# Fitting a minibinder to the strands of curlin

A lone tryptophan sits among the strands of this curlin from Alphaproteobacteria, on a face that mixes tyrosines, valines and glycines with many positively charged arginines.

Target sequence: MTKFLTAATLGLVLAGTIATAAAPQADARTRGRYVSVQGSGGHGYRHARSISRQPGAVSAHRNTQFNNGRGMVSDRNGSWGNGSYQGGATHTTNNGTTFGRSTSVVNNGDGSYTGSVTRTRPDGSTGTRTVTRSRN

Starting minibinder, 64 residues: DDHVLFRFYDDDDVTTIAVLPDGGIIIAENGEAIQAADPNGRVFLFDPDDPDAARMKKRMEELQ

The structures here are predicted, and every change in binding is a computational model's judgment of them, not a measurement. Each candidate is made from the best design so far and compared with it.

## Around the target's Trp80, Tyr85 and Arg76

The first candidate combines Ile27Val and Phe44Val. The binder's Ile27, in strand 3, rests on the target's Tyr85, while Phe44, in strand 5, has no lasting contact with curlin. By the model, binding is about as likely as before, and neither replacement is kept. Val27 still reaches Tyr85, which may explain why the shorter side chain is tolerated.

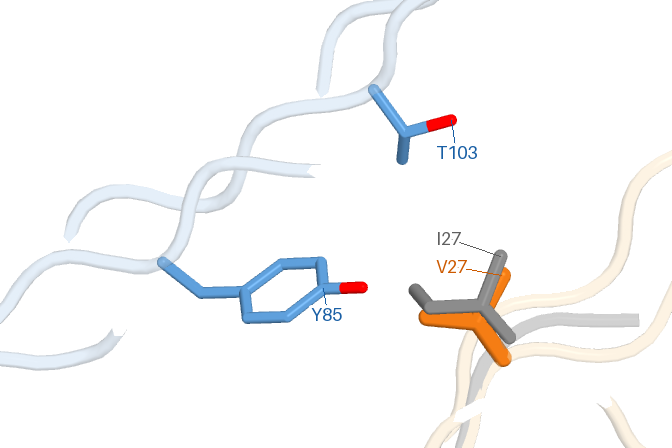
Ile27Val beside the target's Tyr85 and Thr103, with the old side chain gray, the new one orange and target residues blue. Dashes in these pictures mark polar contacts in a single prediction; a bond that most other predictions lack is treated as absent in the text.

Val43Tyr enlarges a strand 5 residue that lies against the target's Gly56, Ala57, Val58, Gly78 and Ser79. The predicted chance of binding hardly moves, so valine stays. Tyrosine hydrogen-bonds to the target backbone at Gly56 and Trp80, but such bonds may only repay the cost of displacing water.

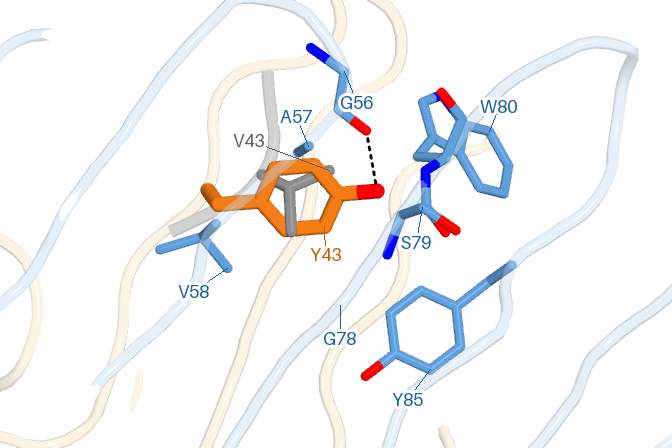
Val43Tyr among the target's Gly56, Val58, Ser79 and Trp80.

Ile34Thr puts a smaller, polar residue in strand 4, where isoleucine only grazes the target's Arg76. The model finds this candidate more likely to bind, and it becomes the best design so far. Thr34 settles against Arg76, perhaps suiting a charged neighbor better. The binder's Glu29 also gains a salt bridge to the target's Arg101, while its Asp13 loses one.

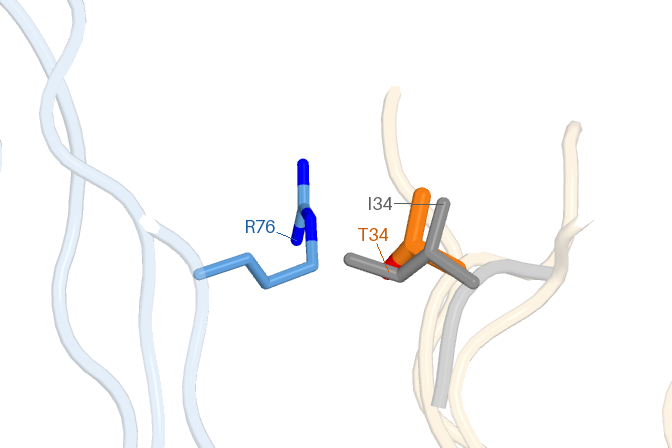
Ile34Thr next to the target's Arg76.

Phe46Leu changes a strand 5 residue with no regular partner on curlin. The result is less likely to bind, by the model, and is set aside. Leucine finds no partner either, and the binder's Val4 loses its contacts with the target's Tyr113, Arg133 and Arg135. Nothing local explains that shift.

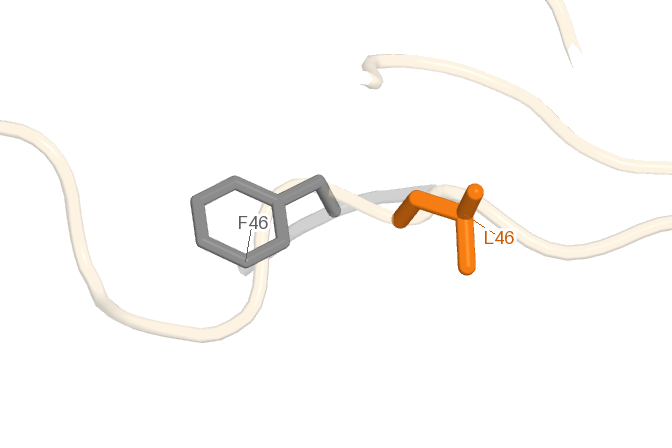
Phe46Leu, with no target residue near enough to draw.

Glu29Asp shortens a strand 3 side chain that forms salt bridges with the target's Arg76 and Arg101. Binding becomes far less likely in the model, and glutamate stays. The binder cannot be placed reliably, so there are no new contacts to read. Aspartate keeps the charge, which suggests that reach matters here.

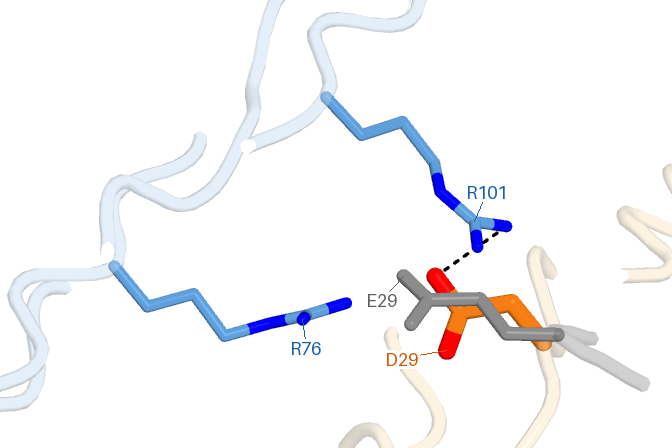
Glu29Asp with the target's Arg76 and Arg101.

## Strand 1 and the surface around the target's Gly115

His3Trp and Phe8Leu come together. The binder's His3, in a loop, just brushes the target's Arg135, while Phe8 covers the target's Gly115, Val117, Arg129 and Val131. The model judges the pair far less likely to bind, and both are dropped. No dependable arrangement emerges. Losing the flat ring may be responsible, but the added tryptophan cannot be ruled out.

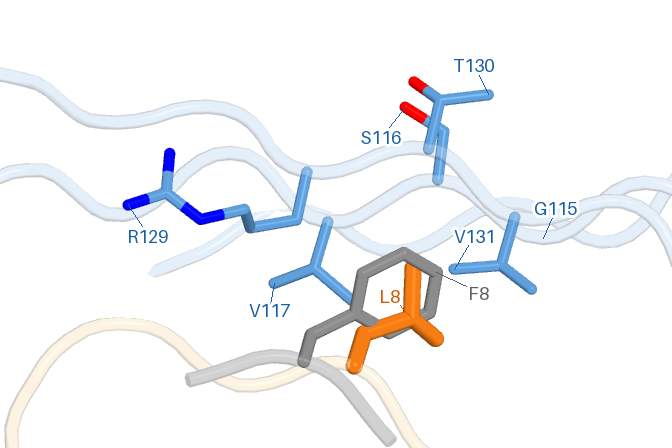
Phe8Leu over the target's Gly115, Val117, Arg129 and Val131.

Phe6Glu puts an acid in place of the ring lying across the target's Tyr113, Thr114, Gly115, Val131 and Arg133. The predicted likelihood of binding falls sharply, so Phe6 remains. The modelled complex is too uncertain to inspect. Glycine leaves room for a ring to lie close to the backbone, and burying a charge there is probably costly.

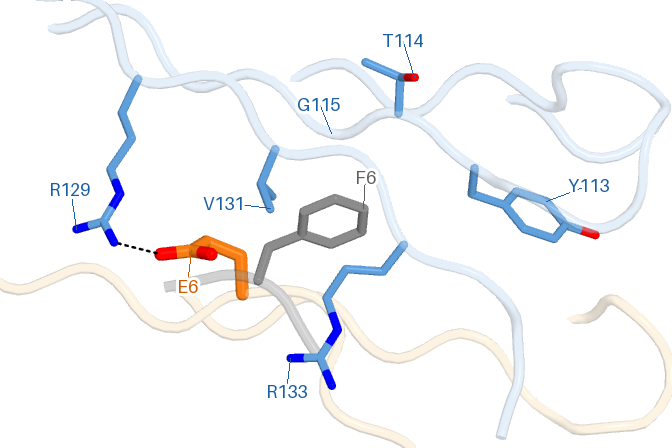
Phe6Glu against the target's Tyr113, Gly115, Val131 and Arg133.

Phe8Asp replaces the ring over the target's Val117 and Val131 with a short acid. This candidate is much less likely to bind, according to the model, and is discarded. It has no trustworthy placement. The target's nearby Arg129 apparently cannot make up for the lost nonpolar cover.

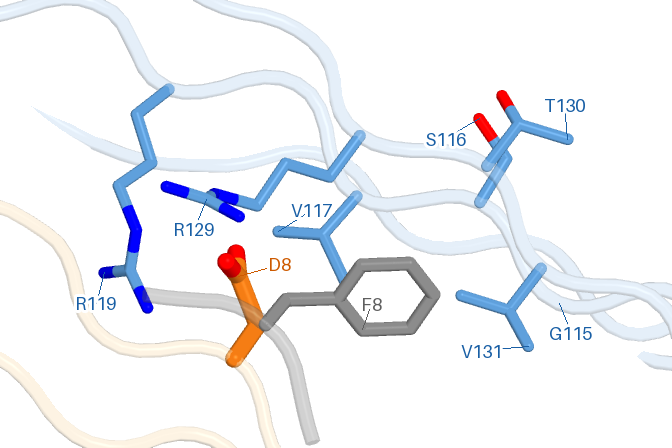
Phe8Asp near the target's Val117, Arg119, Arg129 and Val131.

## The binder's helix and the middle of the sheet

Asp52Leu removes a charge from the binder's helix, at a position with no sustained target contact. By the model, the candidate is more likely to bind, making it the best design so far. Leu52 also stays clear of curlin. The binder's Gln35 gains a hydrogen bond to the backbone of the target's Gly88, but the contacts offer no direct explanation.

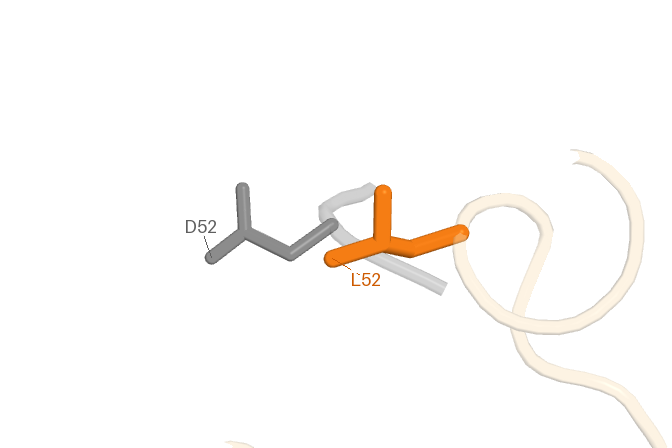
Asp52Leu, with the old binder laid onto the new pose and no target residue close enough to draw.

The next candidate joins Ala37Val to Phe46Leu. Ala37, in strand 4, touches the target's Trp80 and Tyr85, while Phe46 has no stable contact. Binding is predicted to be more likely, and both replacements enter the best design so far. Val37 meets the same two rings, perhaps filling the space better. The target's Arg76 gains hydrogen bonds to the backbone of binder residues Leu46 and Thr34, and trades its salt bridge with the binder's Glu29 for one with Asp47. Since Phe46Leu alone was unfavorable earlier, its effect may depend on its surroundings; neither replacement can take sole credit.

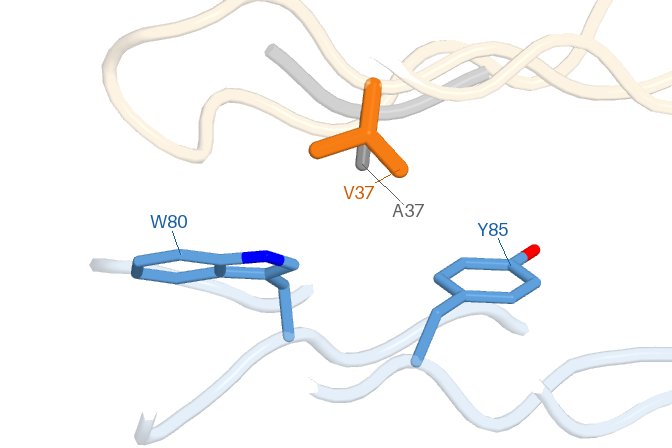
Ala37Val beside the target's Trp80 and Tyr85.

Thr15Leu is paired with Val43His. Thr15, in strand 2, hydrogen-bonds to the target's Arg101 and touches its Val117; Val43 rests on the target's Val58, Gly78, Ser79 and Tyr85. The model makes binding far less likely, and neither is retained. Leu15 touches both partners but loses the hydrogen bond, His43 exchanges Tyr85 for Trp80, and Arg101 swaps a salt bridge from the binder's Asp13 to Glu29. Disturbed pairing around Arg101 or a poorly suited histidine could be the cause.

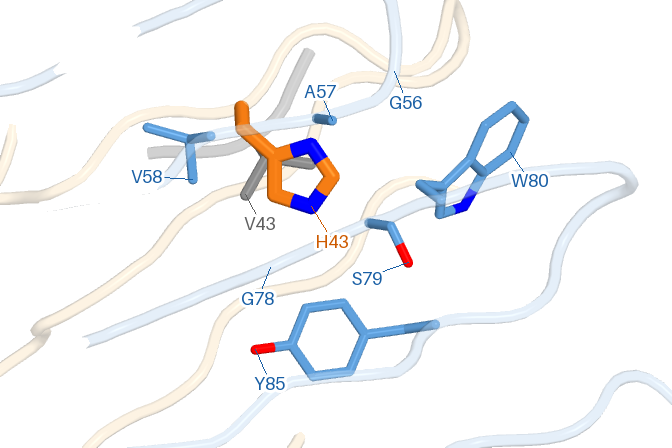
Val43His among the target's Val58, Gly78, Ser79, Trp80 and Tyr85.

## The target's arginines and the edges of the interface

Asp47Glu lengthens a loop residue that forms salt bridges with the target's Arg49, Arg62 and Arg76. The candidate is about equally likely to bind, by the model, so aspartate stays. Glutamate keeps the bridges to Arg62 and Arg76, suggesting that this cluster accepts an acid of either length.

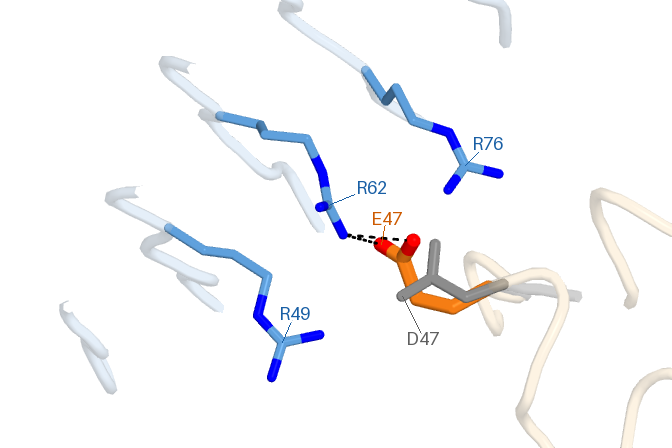
Asp47Glu with the target's Arg49, Arg62 and Arg76.

Gln35Glu adds a charge in strand 4, where glutamine leans on the target's Tyr85 and hydrogen-bonds to it. The modelled likelihood of binding is essentially unchanged, and glutamine is retained. Glu35 pairs with the target's Arg76 and Arg101 instead, while the binder's Asp13 and Thr15 lose their bonds to Arg101. Gains and losses plausibly cancel.

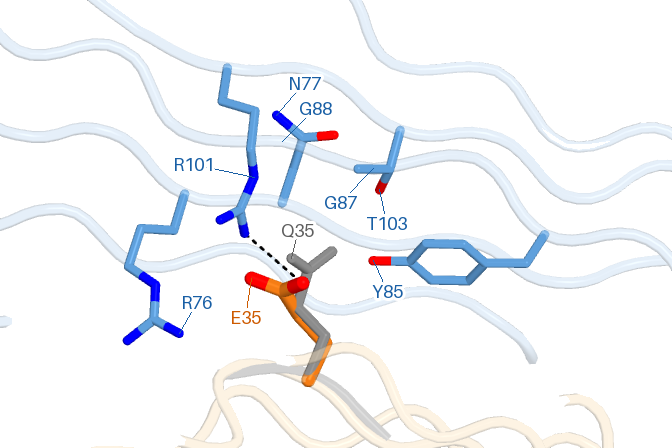
Gln35Glu near the target's Arg76, Tyr85 and Arg101.

Tyr9His alters a strand 1 residue whose backbone hydrogen-bonds to the target's Arg129. The model sees binding as neither more nor less likely, and tyrosine stays. His9 only skims Arg129, so that bond and the tyrosine ring may contribute little.

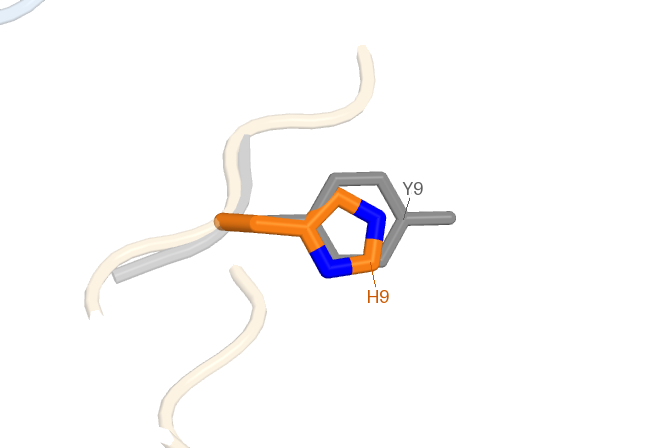
Tyr9His, with no target residue within drawing distance.

Asp2Glu and Leu46Asp change two residues that bond through their backbones, the first from a loop to the target's Arg135 and the second to its Arg76. This pair is far less likely to bind in the model's view, and is dropped. Glu2 keeps its bond and touches the target's Asp-free chain end at Asn136. Asp46 turns to the target's Arg62, while the binder's Asp47 loses its bridge to that arginine and Thr34 its bond to Arg76. The adjacent acids may compete, though neither replacement is tested alone.

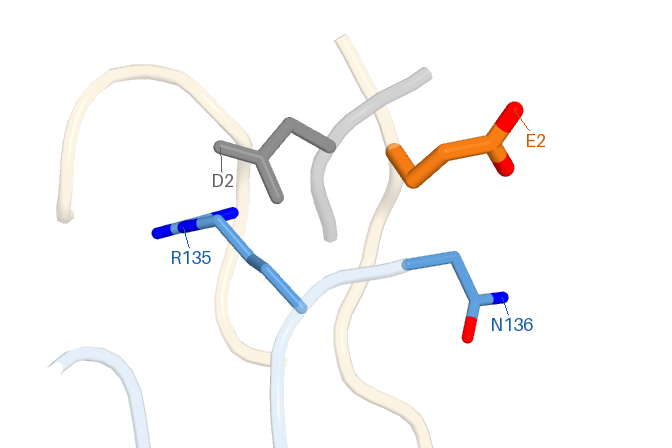
Asp2Glu beside the target's Arg135 and Asn136.

Phe8Ile comes with Ile27Gly. Phe8 spans the target's Gly115, Val117 and Arg129 through Val131, and Ile27 lies on the target's Tyr85 and Thr103. By the model, binding is less likely, so both originals remain. Ile8 preserves most of the ring's contacts, whereas Gly27 holds none. A gap at position 27 is a plausible cause, although the missing ring may also count.

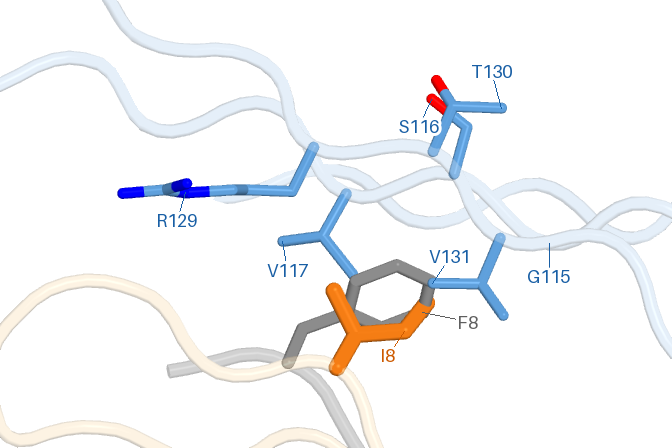
Phe8Ile over the target's Gly115, Val117, Arg129 and Val131.

Arg42Trp and Leu46Glu both fall in strand 5. Arg42 sits near the like charge of the target's Arg53, and the Leu46 backbone bonds to the target's Arg76. The predicted chance of binding drops steeply, and neither is kept. Trp42 rests on the target's Gln54 and Pro55, the Glu46 backbone switches to the target's Arg62, and the binder's Thr34 again loses its bond to Arg76. This echo of Leu46Asp casts suspicion on an acid at position 46, without isolating it.

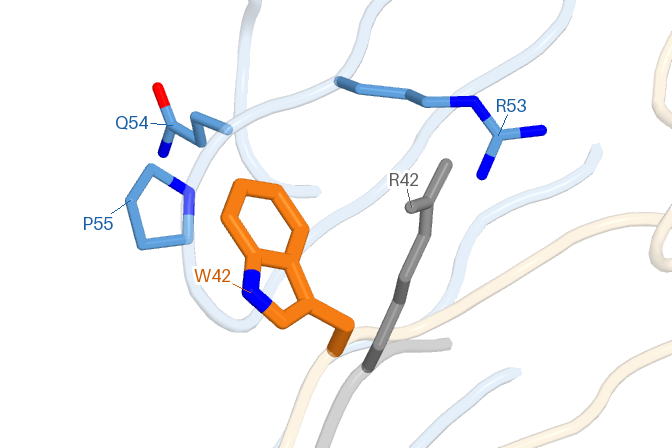
Arg42Trp near the target's Arg53, Gln54 and Pro55.

Asp2Asn neutralizes the loop residue whose backbone bonds to the target's Arg135. Binding remains about as likely, by the model, and aspartate stays. Asn2 keeps the bond and also lies against Arg135, as fits a contact that depends little on side-chain charge.

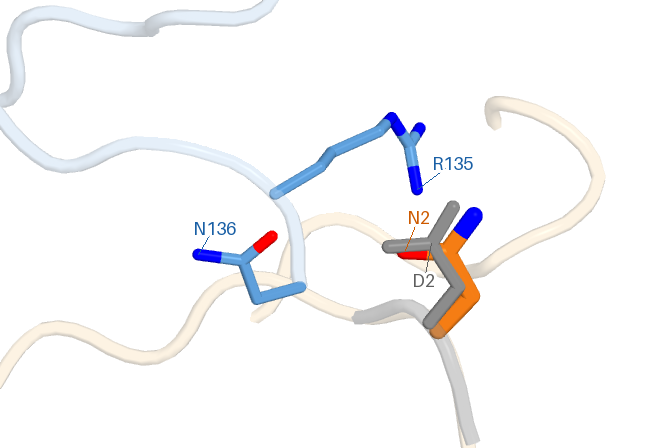
Asp2Asn beside the target's Arg135 and Asn136.

## The interface as a whole

The best design overall carries Ile34Thr, Ala37Val, Phe46Leu and Asp52Leu. The model finds it far more likely to bind than the starting design and is confident of its predicted interface.

Final sequence: DDHVLFRFYDDDDVTTIAVLPDGGIIIAENGEATQAVDPNGRVFLLDPDDPLAARMKKRMEELQ

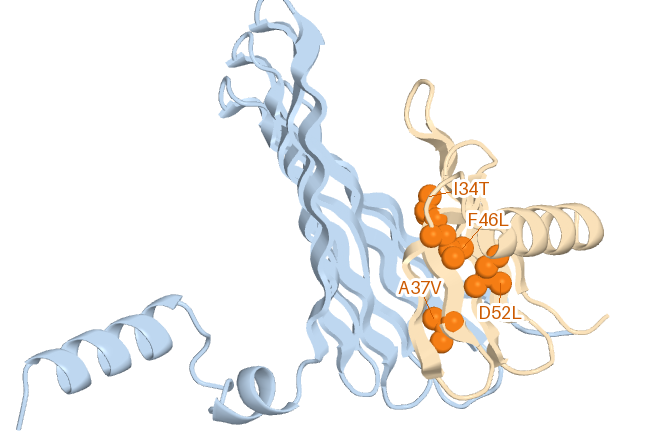
The whole final complex, with the target pale blue, the binder pale orange and side chains that differ from the start as orange spheres.

The predictions favor nonpolar cover for curlin's strands: phenylalanines at binder positions 6 and 8 around the target's Gly115, a branched side chain at 27 against its Tyr85, and valine at 37, accompanied by Leu46, against its Trp80 and Tyr85. They also favor threonine at 34 and, for unclear reasons, leucine at 52.

Around this cover, the preferred design meets arginines with acids. The binder's Asp10 and Asp13 serve the target's Arg101, Arg119 and Arg121, while Asp47 serves the target's Arg49, Arg62 and Arg76. Position 29 appears to need glutamate's length.

Extra negative charge brings no automatic benefit. The predictions argue against acids at binder positions 6 and 8 and, less certainly because those replacements come in pairs, against an acid at 46, glycine at 27, or leucine at 15 together with histidine at 43.